Designing a nanobody against a WYL domain-containing protein

The target is a WYL domain-containing protein from Alphaproteobacteria: MGAMEPALLPAFETAFLQQLHLRFQYCDAKGGVTSRIVEPQAMLILPPLWYLVAWDPARKDFRHFRMDRIKKPDYIQNTTFRRRHVPFEDNVRPVRDLPR

The starting nanobody and initial baseline, numbered sequentially along the chain: QVQLVESGGGLVQPGGRLRLSCAASGFTSRIVEMQWYRQSPGTERELVAAIDMDDGDADYGDSVKGRFTISRDNAKTTVYLEMNSLKPEDTATYYCSALAGFKLYWGRGTQVTVSS

The predicted pose of the binder on its target:
């Protein structure tokens, strides 16, 4: 479990408040790296773990991202594209998918 | 009702092994990550291991890396902690936790005691 990059909180704050996409590299524990572009929704602070909760347009679903696995965060600026507002929602599954 | 039930704790000699289990049930939200924490009296709760319930990606606290392994059983919504090369410093109550939605859920804990 690693340290959070210092740039992450400012980038998240700007992207969240201005409804901009947040772009970053996401690193798994095996050294795999993927690029992500998401719509930030919330930050969960559950020390020592911090999570970015965001809409992932590629998956059409909300995701929890470990903030200590986020590298090179940046918001996408200087675009004229229309941003879609994504309502803040829990990342929940329908009740029918849970065993009873 | 949401439940996390730990099992597998006990008394073991230094250098010994234990396997902890944590079974999750009653969740209405998808569990995104499960974790093991431990706490000794008079100390802060320490994160031991975490596993992503989607892809199985796992990581560990520095004090246990290389000795402990977290794993999951996809079919049963159960996670395990394989503990090897146990030391007296590993003596603690071990708690399972699960992140679902915006909330961290906790089990009641299982005691691990490493002593001669």
């Amino acid at each position: 479990m690693g340290a959070m990059e210092p740039a992450l909180l400012p980038a998240f704050e700007t992207a969240f408040l201005q409804q901009l996409h947040l772009r970053f590299q996401y690193c798994d524990a095996k050294g795999g790296v993927t690029s992500r572009i998401v719509e930030p929704q919330a930050m969960l602070i559950l020390p020592p773990l911090w999570y970015l909760v965001a809409w992932d347009p590629a998956r059409k679903d909300f995701r929890h991202f470990r903030m200590d696995r986020i590298k090179k965060p940046d918001y996408i600026q200087n675009t004229t594209f229309r941003r879609r507002h994504v309502p803040f929602e829990d990342n929940v599954r329908p009740v029918r998918d849970l065993p009873r | 009702q949401v439940q996390l039930v730990e099992s597998g704790g006990g008394l073991v000699q230094p250098g010994g092994r234990l396997r902890l289990s944590c079974a999750a049930s009653g969740f209405t939200s998808r569990i995104v990550e499960m974790q093991w924490y431990r706490q000794s009296p008079g100390t802060e709760r320490e994160l031991v291991a975490a596993i992503d319930m989607d892809d199985g990606d796992a990581d560990y606290g520095d004090s246990v890396k290389g000795r402990f392994t977290i794993s999951r059983d996809n079919a049963k919504t159960t996670v395990y902690l394989e503990m090897n090369s146990l030391k007296p410093e590993d003596t603690a109550t071990y708690y399972c936790s699960a992140l679902a939605g915006f909330k961290l859920y906790w089990g009641r804990g299982t005691q691990v005691t490493v002593s001669s």

All structures and binding effects described here are predicted by computer, not measured in a laboratory.

1. The first design is p.Leu99Met/p.Phe102Ile, both in the binder's CDR3. Leu99 rests on target Tyr51 and His64, and Phe102 on target Leu44, Val53, Phe88 and Glu89. The pair is predicted to weaken binding sharply, and no reliable pose emerges. Both replacements are hydrophobic, so shape may matter here, though neither can be blamed alone.

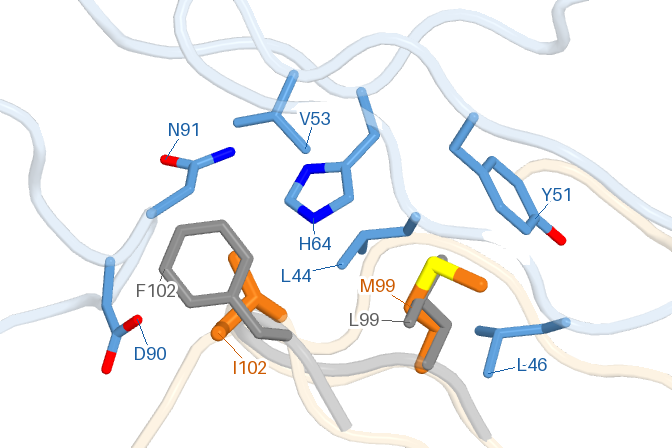
The swaps p.Leu99Met/p.Phe102Ile overlaid on the baseline pose near target Leu44, Tyr51, Val53 and His64, with old side chains gray, new ones orange and target residues blue. Here and below, any dashes link polar atoms that lie close in one sampled model; only those that persist from model to model count as bonds in the text.

2. The swap p.Leu99Gln changes only the leucine lying against target Tyr51 and His64. The calculation strongly disfavors it and finds no convincing complex. A polar amide is probably a poor substitute for a branched hydrocarbon against those rings.

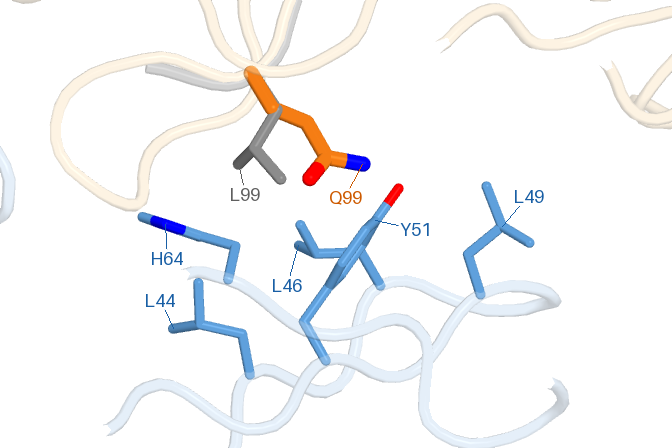
The swap p.Leu99Gln overlaid on the baseline pose, with target Tyr51 and His64.

3. In CDR3, Gly101 hydrogen-bonds through its backbone to target His64, and p.Gly101Leu gives it a side chain. This is expected to hurt badly. With no dependable pose the cause is uncertain, but leucine may suit the polar surroundings or the loop's shape poorly.

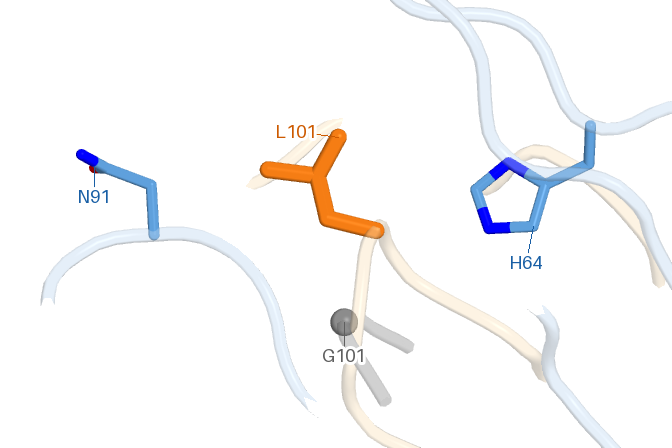
The swap p.Gly101Leu, with target His64 and Asn91.

4. Next is p.Asp59Ile in CDR2. The aspartate touches target Met1 and forms salt bridges with Arg66 and Arg69, though it also sits near the like-charged Asp68. Predicted binding is much weaker. The pose shifts, Ile59 merely leans on target Arg66, and binder Phe102 leaves target Leu44. Pairing with the arginines seems worth more than relief from Asp68.

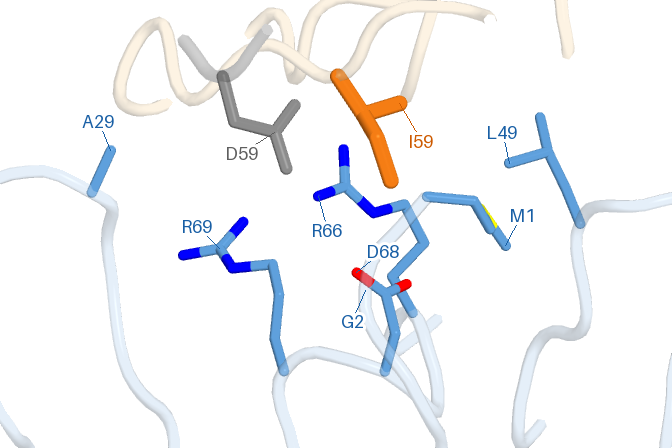
The swap p.Asp59Ile, with target Met1, Arg66, Asp68 and Arg69.

5. The swap p.Ala50Leu enlarges a CDR2 residue that only grazes target Met1 and Arg66. It is disfavored by the calculation. Leu50 packs against target Leu49 and Arg66, but binder Glu33 loses its salt bridge to that arginine. The added bulk may disturb a more valuable charge pair.

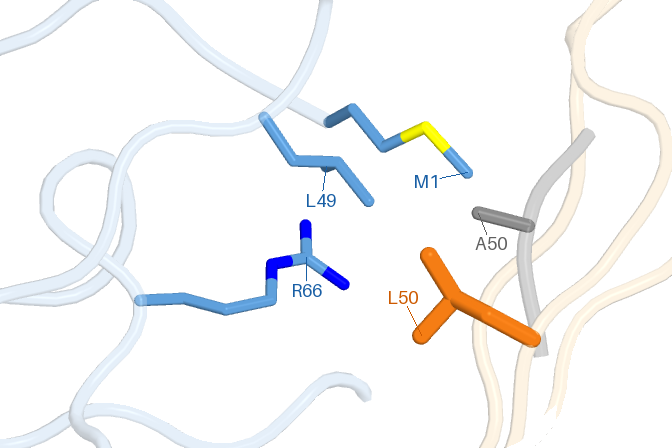
The swap p.Ala50Leu, with target Met1, Leu49 and Arg66.

6. With p.Gly101Arg, a long, positive side chain replaces the glycine bonded to target His64. Predicted binding is essentially unchanged, so the baseline stays. Arg101 keeps the backbone bond and adds a salt bridge to target Asp61, which may offset the cost of replacing glycine. Size alone therefore cannot explain leucine's result here.

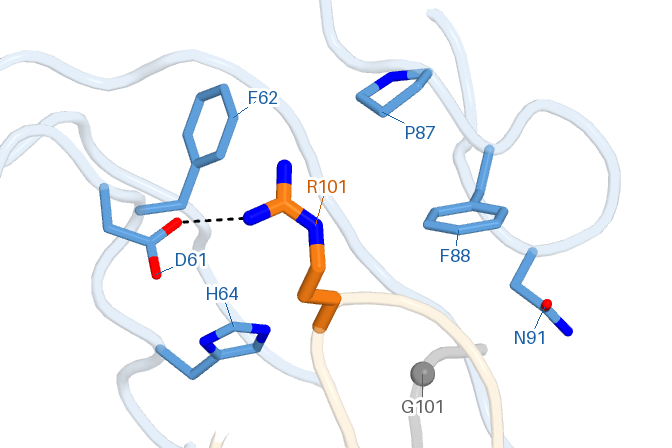
The swap p.Gly101Arg, with target Asp61, Phe62 and His64.

7. The design p.Asp59Glu/p.Gly101Asp lengthens the acid paired with target Arg66 and Arg69 and puts another acid at the backbone contact with His64. The calculation comes down heavily against it, yielding no trustworthy pose. Glu59 might overreach, or Asp101 might repel target Asp61, but the effects cannot be separated.

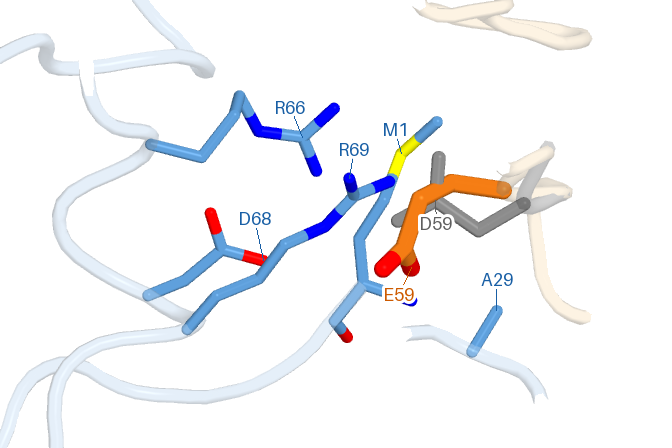
The swap p.Asp59Glu overlaid on the baseline pose, with target Arg66, Asp68 and Arg69.

8. The swap p.Glu33Gln neutralizes a CDR1 residue that packs against and hydrogen-bonds to target Tyr51 while forming a salt bridge with Arg66. A large loss of binding is predicted, with no settled pose. Glutamine has nearly the same shape, which points to the negative charge as the important feature.

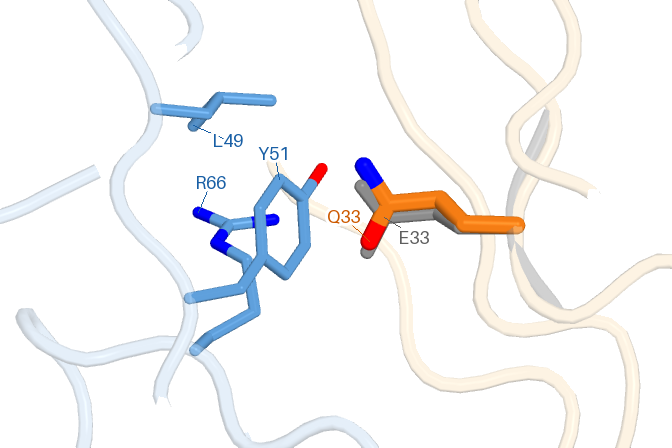
The swap p.Glu33Gln overlaid on the baseline pose, with target Leu49, Tyr51 and Arg66.

9. Both residues in p.Val32Ile/p.Gly101Pro meet target His64, Val32 from CDR1 by packing and Gly101 through its backbone. The combination is expected to hurt. Those contacts survive, but the pose moves and binder Leu47 loses target Met1. Proline's rigidity or isoleucine's bulk could be responsible.

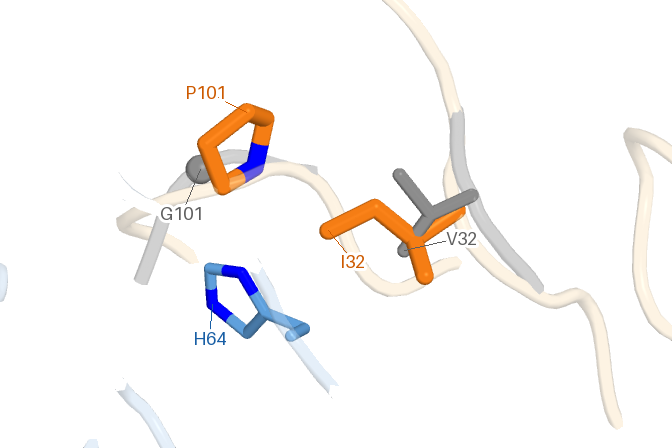
The swaps p.Val32Ile/p.Gly101Pro beside target His64, with the old binder overlaid on the new pose.

10. In p.Arg30Asp/p.Asp57Gly, the CDR1 arginine only brushes target Asn91 and Val92. Asp57, in CDR2, touches target Asp28 and Ala29, hydrogen-bonds to the latter's backbone and pairs with Arg69. These swaps are predicted to weaken binding greatly. Asp30 finds no lasting partner, Gly57 hardly reaches the target, and the shifted binder loses its Gly101 bond to target His64. Either change could have loosened the fit.

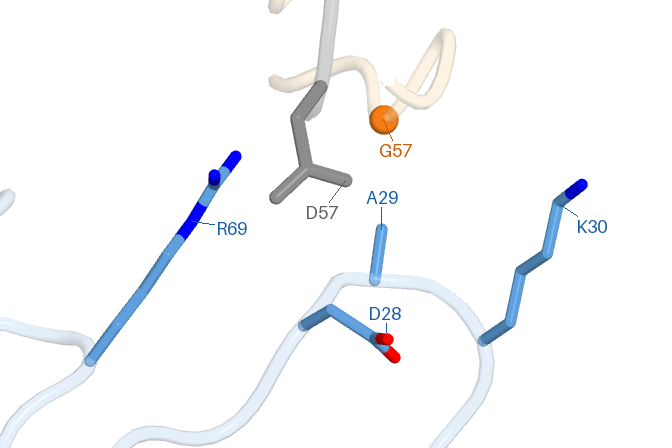
The swap p.Asp57Gly, with target Asp28, Ala29 and Arg69.

11. The design p.Gly26Asp/p.Phe102Val alters a CDR1 glycine with no stable contact and the ring lying on target Leu44, Val53, Phe88 and Glu89. It is strongly disfavored, and no credible complex forms in the model. Valine may be too short for that largely hydrophobic patch, although Asp26 could also contribute.

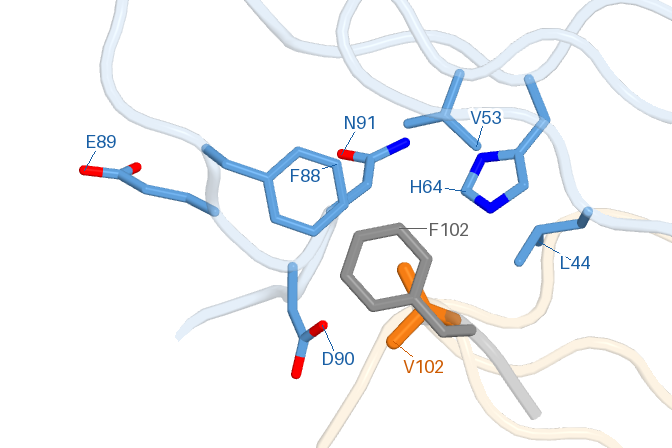
The swap p.Phe102Val overlaid on the baseline pose, with target Leu44, Val53 and Phe88.

12. The design p.Ser29Trp/p.Phe102Leu changes the same ring, plus a CDR1 serine that just skims target Val92. No appreciable change in binding is expected, and the baseline stands. Leu102 retains target Leu44 and Phe88, while Trp29 settles on Pro87 and Phe88. Leucine may be adequate here, or the tryptophan may make up for it.

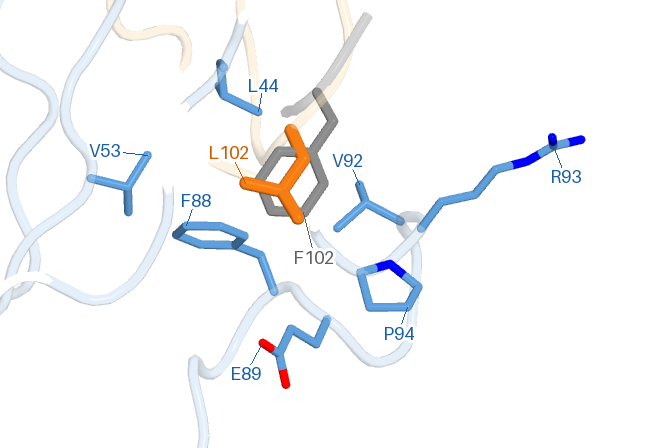
The swap p.Phe102Leu, with target Leu44, Val53 and Phe88.

13. Two CDR1 swaps make up p.Thr28Arg/p.Gln35Val. Thr28 has no steady partner, whereas Gln35 lies against target Leu49 and hydrogen-bonds to Tyr51. The calculation disfavors the pair by a wide margin. In the shifted pose, Arg28 remains unengaged and Val35 scarcely reaches target Leu49. Losing the bond to Tyr51 is the likelier cause.

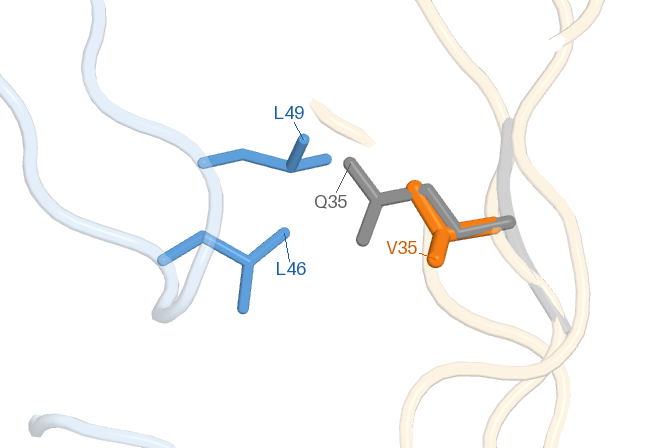
The swap p.Gln35Val near target Leu46 and Leu49, with the old binder overlaid on the new pose.

14. With p.Glu33Trp/p.Gly101Tyr, aromatic rings replace the acid that engages target Tyr51 and Arg66 and the glycine at His64. This is expected to hurt considerably. Trp33 packs on target Tyr51 and Arg66, Tyr101 reaches Pro87, and both hydrogen-bond to His64. However, the Glu33 salt bridge and binder Gln35's bond to Tyr51 are gone, and extra packing apparently cannot compensate.

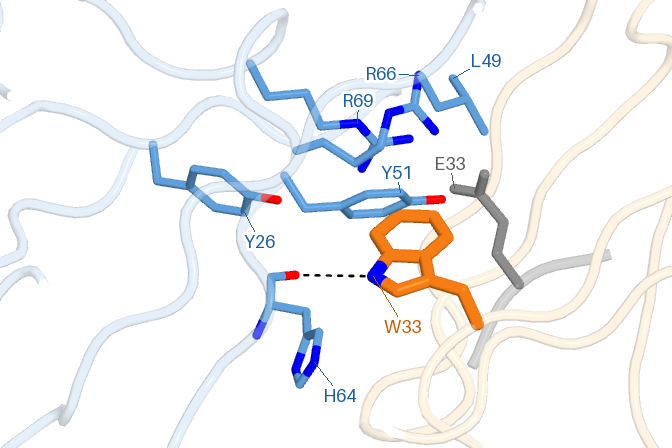
The swap p.Glu33Trp, with target Tyr51, His64 and Arg66.

15. The design p.Gly26Asp/p.Arg30Asn changes the unengaged CDR1 glycine and the arginine at the fringe of target Asn91 and Val92. Binding is predicted to weaken markedly. Neither new residue holds the target, yet the pose moves, parting binder Gly101 from target His64 and binder Phe102 from Leu44. An indirect effect on loop shape is possible.

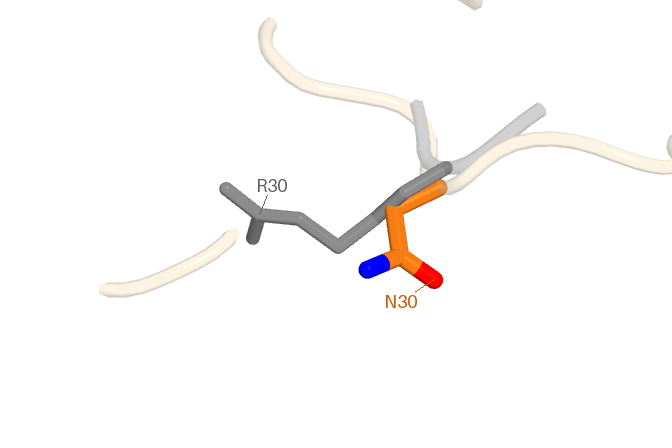
The swap p.Arg30Asn, with the old binder overlaid on the new pose and no target residue close enough to draw.

16. On its own, p.Arg30Ser shortens and neutralizes the residue brushing target Asn91 and Val92. The calculation disfavors it. Ser30 makes no lasting contact, while binder Phe102 picks up target Pro87. The contacts do not explain the decline, but every design lacking Arg30 has fared worse.

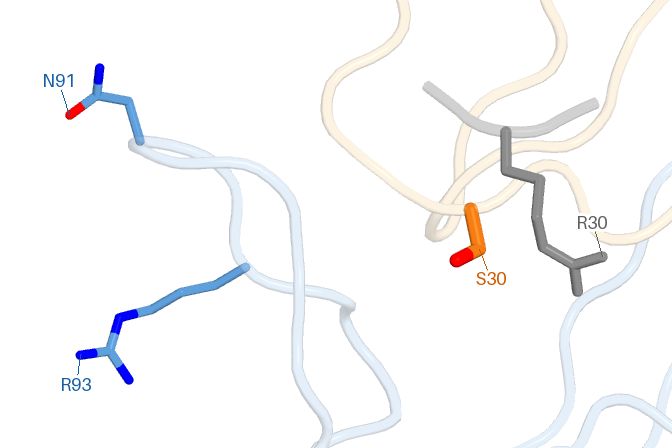
The swap p.Arg30Ser, with target Asn91 and Arg93.

17. The swaps p.Glu33Ser/p.Asp54Gln remove the acid that meets target Tyr51 and Arg66 and a CDR2 acid with no regular partner. Much weaker binding is predicted. Ser33 still hydrogen-bonds to target Tyr51 and Gln54 grazes Arg63, but the pose shifts and binder Gln35 loses its own bond to Tyr51. The missing salt bridge to Arg66 is again the main suspect.

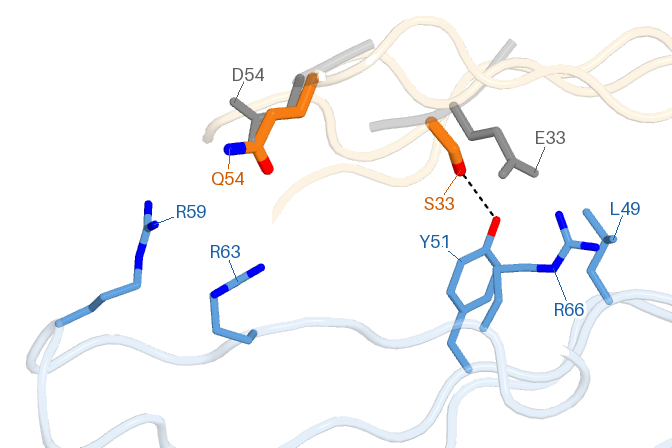
The swaps p.Glu33Ser/p.Asp54Gln, with target Tyr51, Arg63 and Arg66.

18. The swap p.Asp57Met replaces the acid that pairs with target Arg69 and bonds to the Ala29 backbone, close to the like-charged Asp28. It is predicted to strengthen binding and becomes the baseline. Met57 packs against target Asp28, Ala29 and Arg69, while binder Asp52 and Asp55 take over pairing with Arg69 from positions 57 and 59. Methionine probably removes repulsion while keeping the packing that glycine could not supply.

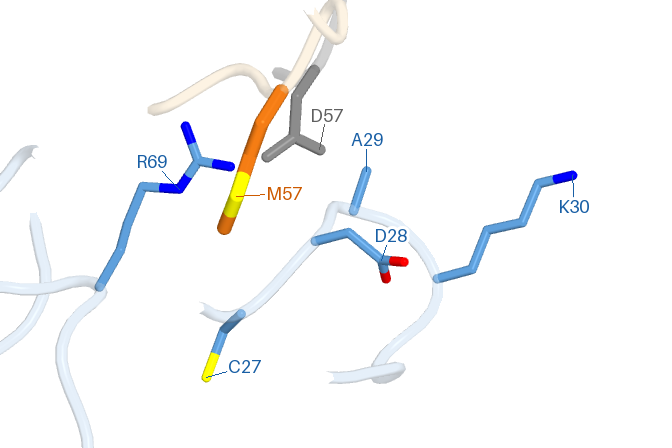
The swap p.Asp57Met, with target Asp28, Ala29 and Arg69.

19. On the Met57 baseline, p.Phe102Trp/p.Leu104Phe enlarges two CDR3 residues. Phe102 now touches target Leu44, Val53, Val86 and Phe88, and Leu104 touches Leu46. The pair is expected to help and is carried forward. Trp102 lies on target Val53, Phe62 and Phe88, and Phe104 spreads over Leu44, Ile45, Leu46 and Tyr51. Binder Tyr37 gains hydrogen bonds to the backbone of target Leu46 and Pro47, though binder Asp54 loses a salt bridge to target Arg63. Fuller hydrophobic coverage is the likely benefit, and neither swap can take sole credit.

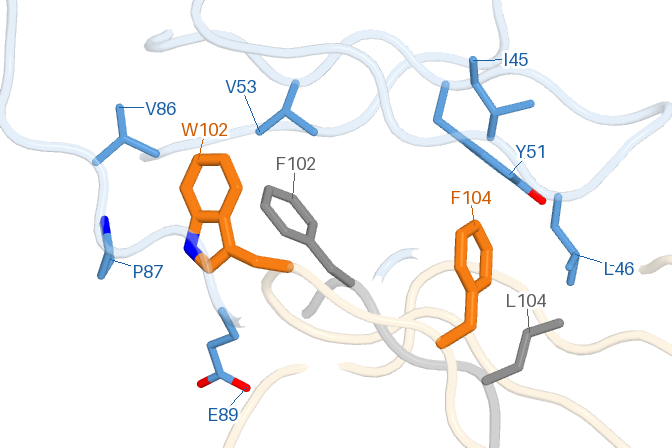
The swaps p.Phe102Trp/p.Leu104Phe, with target Ile45, Leu46, Tyr51 and Val53.

The best design overall is p.Asp57Met/p.Phe102Trp/p.Leu104Phe, which has a confidently modelled interface and is predicted to bind more strongly than the starting nanobody: QVQLVESGGGLVQPGGRLRLSCAASGFTSRIVEMQWYRQSPGTERELVAAIDMDDGMADYGDSVKGRFTISRDNAKTTVYLEMNSLKPEDTATYYCSALAGWKFYWGRGTQVTVSS

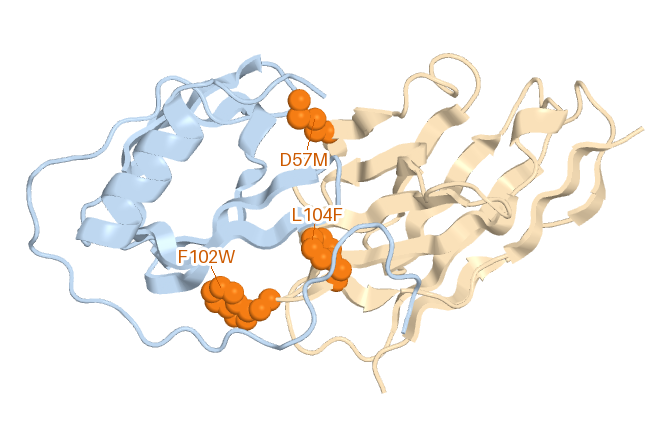
The final complex, with the target pale blue, the binder pale orange and side chains that differ from the start as orange spheres.

Against this target, the predictions favor broad hydrophobic packing alongside well-placed acids. The target's strand residues Leu44, Ile45, Leu46, Val53 and Phe62, together with Phe88 on a loop, are best covered by large aromatics at binder positions 102 and 104. Around target Tyr51 and His64, the calculation prefers Leu99 for packing, Gln35 for hydrogen bonding, and glycine or arginine at 101.

Target Arg66 calls for negative charge from binder Glu33 and Asp59. Binder Asp52 and Asp55 can serve Arg69 on the neighboring helix, leaving position 57, near target Asp28, to a neutral side chain long enough to pack, such as methionine.

The predictions argue against neutralizing binder positions 33 or 59, crowding Arg66 from position 50, and placing glutamine at 99 or leucine at 101. Isoleucine or valine at 102 and valine at 35 also look risky, though each was tried only alongside another swap. Binder Arg30 appears worth keeping, even though its contacts do not show why.